# Antibody Fv design against an archaeal HMA domain-containing protein

Target sequence: MPPERVVFAIRGLECASCAIDVGRALERIPGILEVNINYVIDKGYVEFDPARISWEVVSKALADRGYAAVRTR

Starting Fv, numbered sequentially along each chain: VH: EVQLQESGPSLVKPSQTLSLTCSVTGVLAEDHHLNWIRKFPGNKFEYMGYINVFGEIYYNPSLKSRISFTRDTSKNQFYLKLNSVTTEDTATYYCAIRTFRIWGAGTTVTVSS VL: DVVMTQSPVSLPVSLGDQASISCRSSQSYVDSDDDIYVHWFLQKPGQSPKLLIYKDSNRASGVPDRFSGSGSGTDFTFKISRVEAEDLGVYFCFQKSYYSYTFGGGTKLEIK

All structures and binding effects here are model predictions, not experimental findings.

## Step 1

Consider heavy-chain E to S at position 30 and Y to L at 50, with light-chain D to T at 34 and Y to F at 98, which together are predicted to worsen binding greatly. In the parent sequence, the heavy-chain pair only grazes the target, while light-chain D34 and Y98 rest against target R24. The variant has no reliable pose, so the cause is unclear.

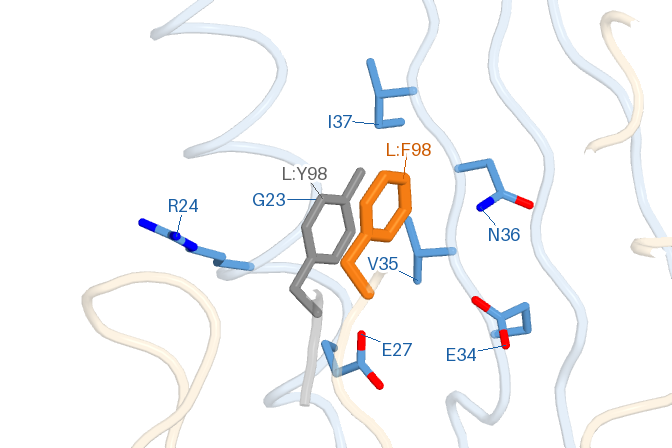
Light-chain Y to F at 98, overlaid on the earlier pose near target G23 and R24, with the old side chain gray, the new one orange and the target blue. The close-ups each come from a single predicted structure, whose polar contacts are dashed; some don't hold up in repeat predictions, and the text doesn't count them.

## Step 2

Heavy-chain D to Q at position 31 and T to Y at 99, with light-chain Y to P at 99, compute as strongly negative for binding against the parent sequence. No dependable pose emerges. The swaps remove the charge pairing heavy-chain D31 with target R73 and put a bulky ring where heavy-chain T99 hydrogen-bonds to target E47; either could matter.

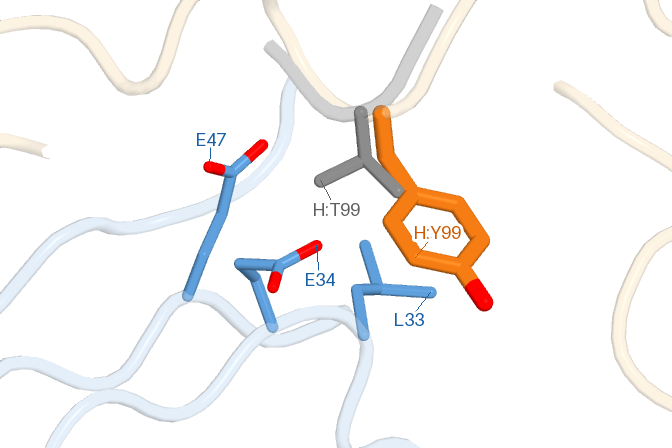
Heavy-chain T to Y at 99, with target L33, E34 and E47.

## Step 3

The annotation for heavy-chain H to Y at position 32 and light-chain D to N at 35 is affinity-reducing, as modelled. Heavy-chain Y32 lies against target R5 as the histidine does, but neutral light-chain N35 gives up a salt bridge to target R28. Light-chain Y37 also leaves target E27, and a new bridge from heavy-chain D31 to target R5 apparently fails to compensate.

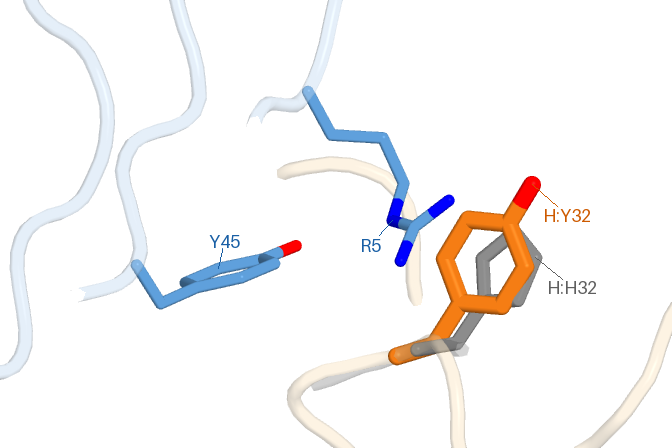
Heavy-chain H to Y at 32, with target R5 and Y45.

## Step 4

Predicted binding after heavy-chain E to T at position 56, with light-chain D to Y at 34, Y to H at 37 and R to G at 59, is sharply reduced. In the parent sequence, heavy-chain E56 hydrogen-bonds to target N38, and light-chain D34 and Y37 meet helix residues R24 and E27 of the target. Without a trustworthy new pose, no swap can be singled out.

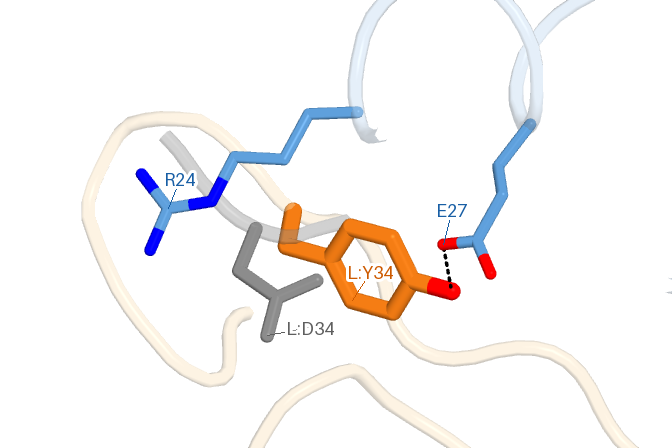
Light-chain D to Y at 34, with target R24 and E27.

## Step 5

Introduce heavy-chain E to S at position 30, H to Q at 32 and E to T at 56, plus light-chain Y to E at 54, and you get a steep predicted decline in binding. The pose is unresolved. One suspect is light-chain framework residue Y54, which covers target L33 and hydrogen-bonds to target D49 and R52; glutamate would bring a like charge toward D49.

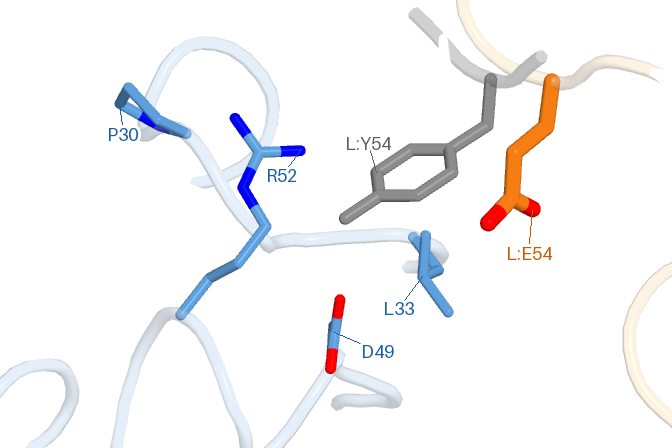
Light-chain Y to E at 54, with target L33, D49 and R52.

## Step 6

Consider light-chain Y to H at position 37, Y to S at 54, K to G at 55 and S to N at 61, which are expected to weaken binding severely. The model cannot place this variant confidently. Light-chain K55 in CDR-L2 normally donates hydrogen bonds to the backbone of target E27, I29 and I32, which glycine cannot reproduce, and serine at 54 lacks the ring that covers target L33.

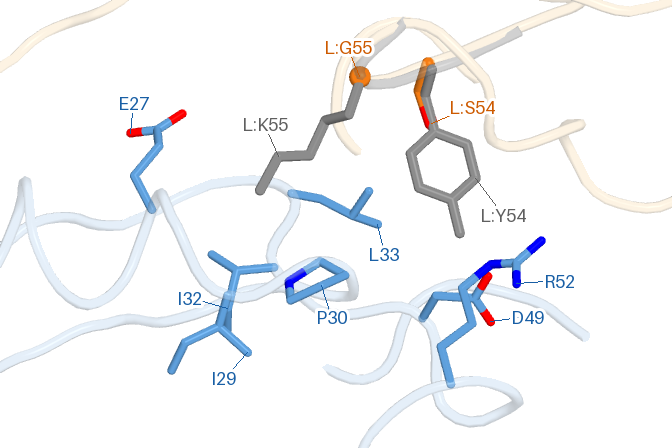
Light-chain K to G at 55 and Y to S at 54, overlaid on the earlier pose near target E27, I29, I32 and L33.

## Step 7

Heavy-chain H to Q at position 32, with light-chain D to Y at 34, D to G at 35 and R to E at 59, computes as strongly negative for binding. The swaps remove a ring from beside target R5 and CDR-L1 acids from beside target R24 and R28. With no credible pose, their separate effects are unknown, and the starting design remains the parent sequence.

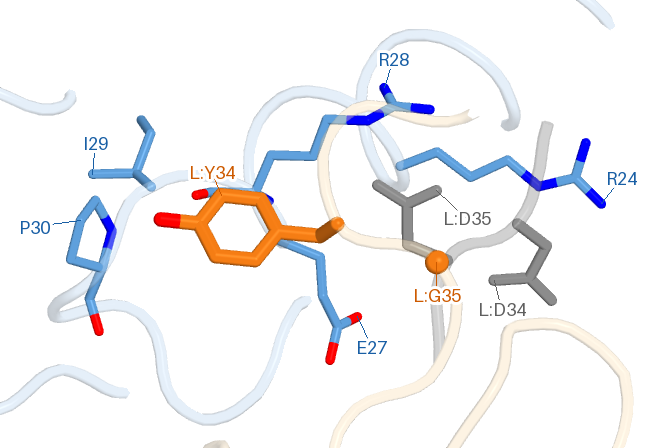
Light-chain D to Y at 34 and D to G at 35, overlaid on the earlier pose near target R24 and R28.

## Step 8

The annotation for heavy-chain H to N at position 33 and R to L at 98, with light-chain D to N at 35, is affinity-enhancing, as modelled. Heavy-chain R98 in CDR-H3 sits close to the likewise positive target R5; leucine removes that repulsion and settles against target P3. Heavy-chain N33 keeps the hydrogen bond to target N36.

Light-chain N35 again forfeits the bridge to target R28, so that bridge appears dispensable here. Charge relief is a plausible, though not isolated, source of the gain. This variant becomes the parent sequence.

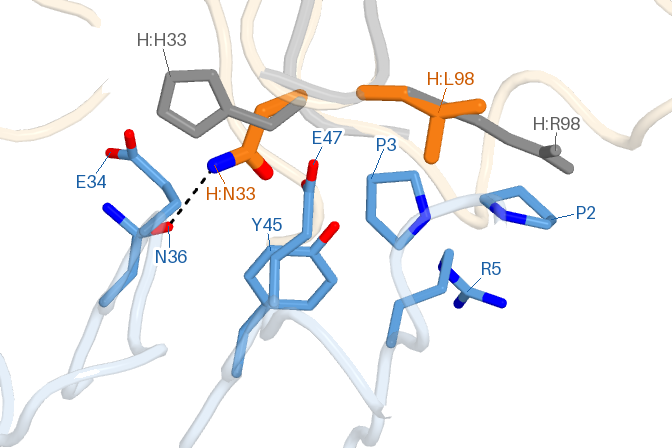
Heavy-chain H to N at 33 and R to L at 98, with target P3, R5, N36 and Y45.

## Step 9

Predicted binding after heavy-chain H to Y at position 32 and light-chain D to Y at 33 is greatly improved. Heavy-chain H32 now only brushes target R5, whereas tyrosine packs against it. Light-chain Y33 trades a backbone hydrogen bond with target R28 for one with target R24, and also lies against that arginine.

Aromatic rings suit arginine's flat guanidinium group, which may explain the gain. The heavy-chain swap also appears in step 3, so its background or partner swap seems to matter. Both swaps carry forward.

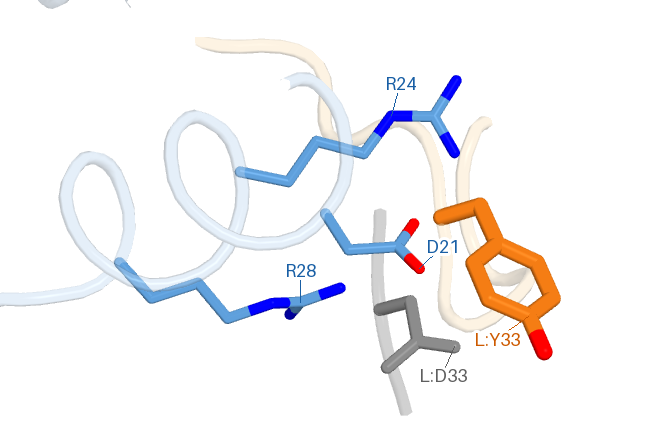
Light-chain D to Y at 33, with target D21, R24 and R28.

## Step 10

Introduce heavy-chain T to S at position 99 and R to T at 101, with light-chain D to G at 34 and Y to G at 98, and you get a predicted improvement in binding. Heavy-chain S99 preserves the contacts with target L33 and E47, while heavy-chain T101 stays against target P3 but drops a hydrogen bond to target M1.

Neither glycine holds a steady contact, and light-chain K96 loses its bridge to target E27, though light-chain S32 gains a backbone hydrogen bond with target R24. These contacts do not readily explain the gain. All four swaps join the parent sequence.

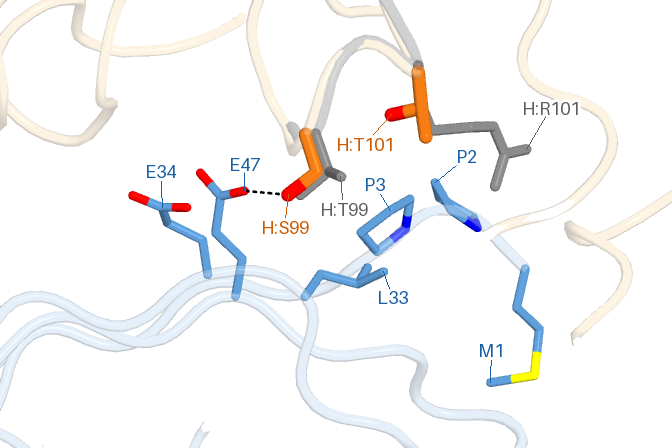
Heavy-chain T to S at 99 and R to T at 101, with target M1, P3, L33 and E47.

## Step 11

Consider heavy-chain N to Y at position 33 and N to Q at 52, with light-chain S to T at 32, which are predicted to worsen binding. Heavy-chain Y33 hydrogen-bonds to target E34 instead of N36, heavy-chain Q52 takes up N36, and light-chain T32 keeps the bond with target R24. The interface looks richer, so the contacts leave this decline unexplained.

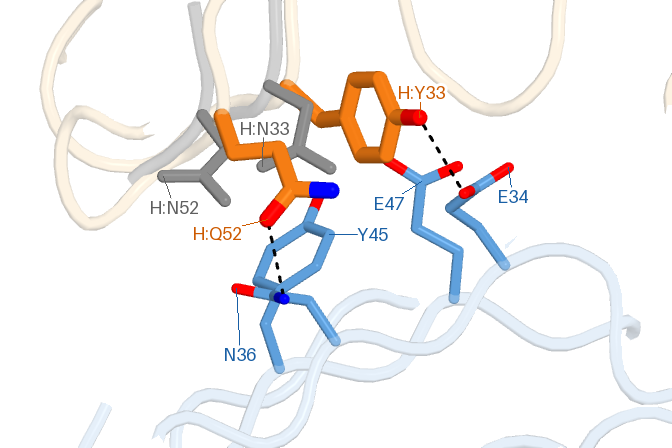
Heavy-chain N to Y at 33 and N to Q at 52, with target E34, N36 and Y45.

## Step 12

Heavy-chain Y to F at position 32 and L to V at 98 compute as strongly negative for binding. Heavy-chain F32 still meets target R5, but where leucine spans target P3, R5 and E47, the shorter valine reaches only P3. Lost packing is a likely cause, although the missing tyrosine hydroxyl may contribute.

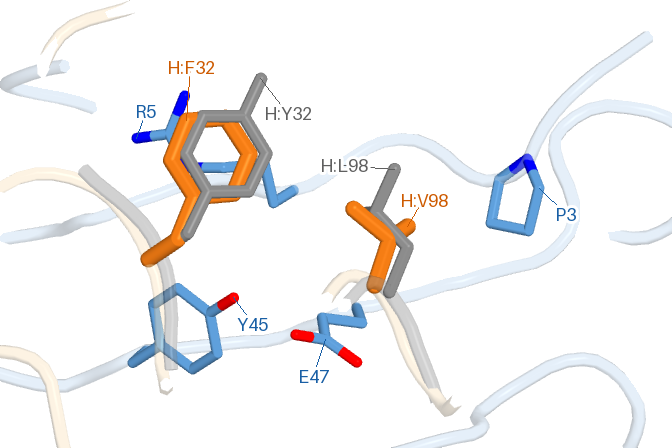
Heavy-chain L to V at 98 and Y to F at 32, with target P3, R5 and E47.

## Step 13

The annotation for heavy-chain L to F at position 98 and S to D at 99, with light-chain Y to R at 33 and S to N at 61, is strongly affinity-reducing, as modelled. No reliable pose results. Charge is a possible reason: aspartate replaces a hydrogen-bond partner of target E47, and arginine arrives near target R24.

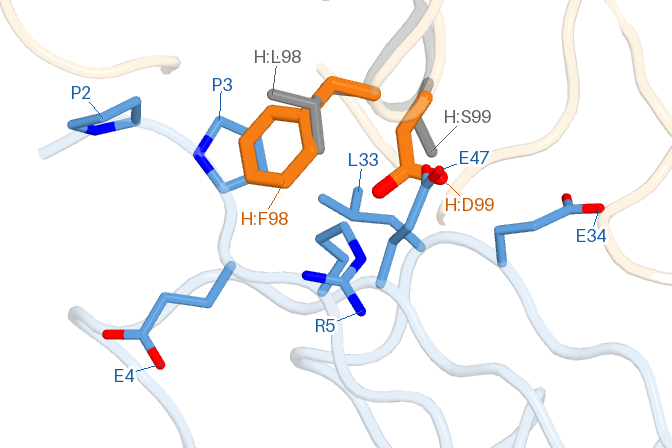
Heavy-chain L to F at 98 and S to D at 99, overlaid on the earlier pose near target P3, R5 and E47.

## Step 14

Predicted binding after heavy-chain D to Q at position 31, F to H at 54 and E to N at 56 is sharply reduced. The pose shifts, and none of the new residues keeps a steady contact. In the parent sequence, heavy-chain F54 in CDR-H2 covers target N36, N38, I41, K43, G44 and Y45. A smaller, more polar ring probably suits that patch less well, but heavy-chain contacts with target R5, R73 and N38 disappear too.

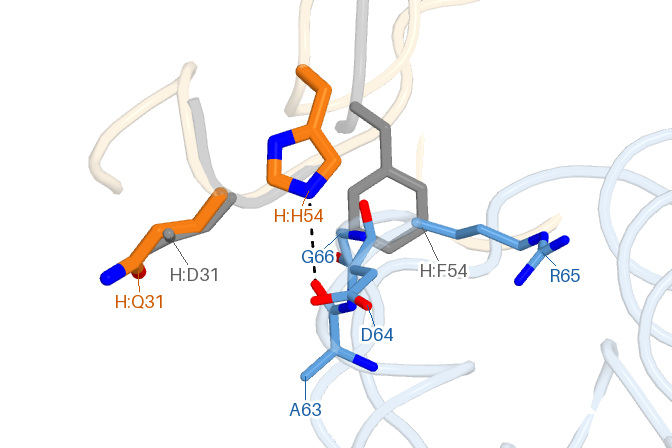
Heavy-chain F to H at 54 and D to Q at 31, with the old binder overlaid on the new pose near target A63, D64, R65 and G66.

## Step 15

Introduce heavy-chain D to E at position 31 and L to A at 98, and you get a predicted decline in binding. The longer acid forms its salt bridge with target R5 instead of R73, and alanine only skims target P3 and E47. As with valine, shortening heavy-chain 98 seems to leave space unfilled.

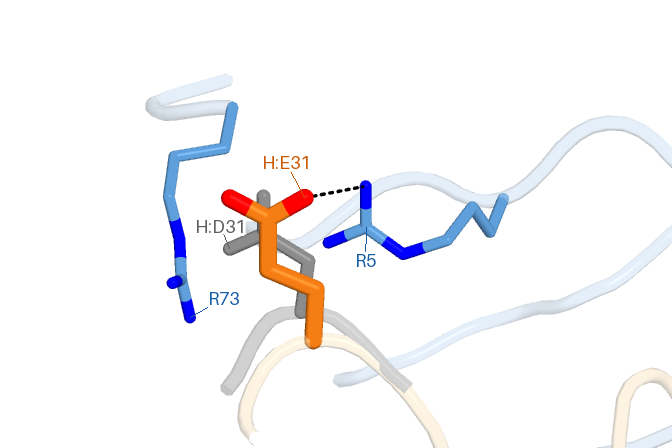
Heavy-chain D to E at 31, with target R5 and R73.

## Step 16

Consider heavy-chain E to W at position 56, with light-chain S to I at 32, K to D at 55 and S to F at 61, which are expected to weaken binding severely. Light-chain D55 loses lysine's hydrogen bonds to the target backbone, probably because an acid cannot donate to carbonyls. Heavy-chain W56 and light-chain F61 still touch target N38 and M1, respectively, but no longer hydrogen-bond to them.

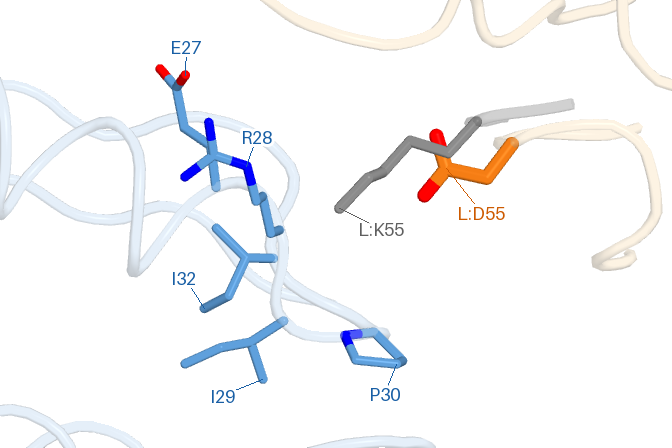
Light-chain K to D at 55, with target E27, I29 and I32.

## Step 17

Heavy-chain Y to W at position 32, with light-chain N to W at 58 and K to H at 96, computes as strongly negative for binding. Heavy-chain W32 spreads over target E4, R5 and E47, while heavy-chain L98 loses the latter two, suggesting competition for space. Light-chain W58 exchanges a hydrogen bond to target R52 for packing, and light-chain H96 loses the salt bridge to target E34.

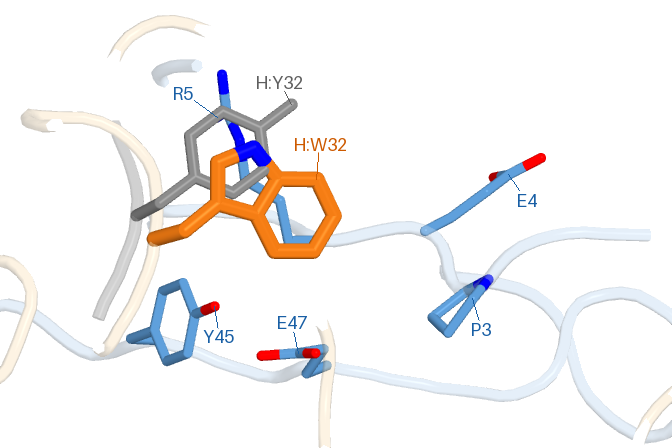
Heavy-chain Y to W at 32, with target E4, R5 and E47.

## What the predictions favor

The best design comes from step 10 and combines the swaps of steps 8, 9 and 10. Its modelled interface is confident, and it is predicted to bind far better than the start.

Final sequence: VH: EVQLQESGPSLVKPSQTLSLTCSVTGVLAEDYNLNWIRKFPGNKFEYMGYINVFGEIYYNPSLKSRISFTRDTSKNQFYLKLNSVTTEDTATYYCAILSFTIWGAGTTVTVSS VL: DVVMTQSPVSLPVSLGDQASISCRSSQSYVDSYGNIYVHWFLQKPGQSPKLLIYKDSNRASGVPDRFSGSGSGTDFTFKISRVEAEDLGVYFCFQKSGYSYTFGGGTKLEIK

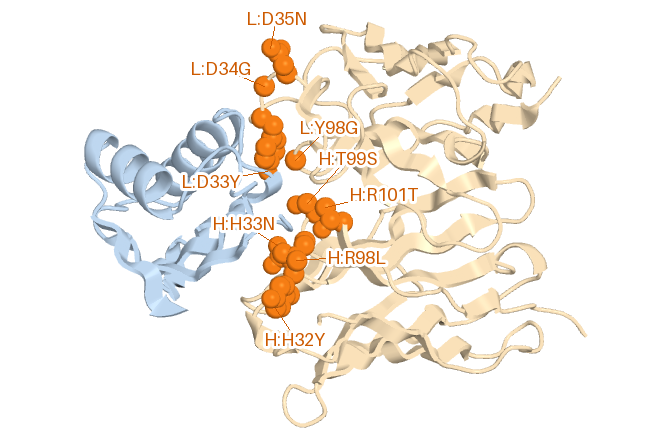
The final complex, with the target pale blue, the binder pale orange and side chains that differ from the start as orange spheres.

Every step changes several residues, so individual preferences are inferences. Around target P3, R5 and E47, the predictions favor heavy-chain leucine at 98, tyrosine at 32 and a small hydroxyl at 99, with aspartate at 31 reaching target R73. Along the strands bearing target N36, N38 and Y45, they favor heavy-chain phenylalanine at 54, flanked by hydrogen-bonding N33 and E56.

On the light chain, they favor Y54 over target L33, K55 facing the target backbone, K96 paired with target E34, and small polar residues at 58 and 61. Light-chain Y33 arrives with the largest gain but ends up only grazing target R24, and the CDR-L1 acids appear replaceable.

The predictions argue against placing like charges near target R5, E47 or D49, shortening heavy-chain L98, and trading hydrogen bonds or salt bridges for aromatic bulk.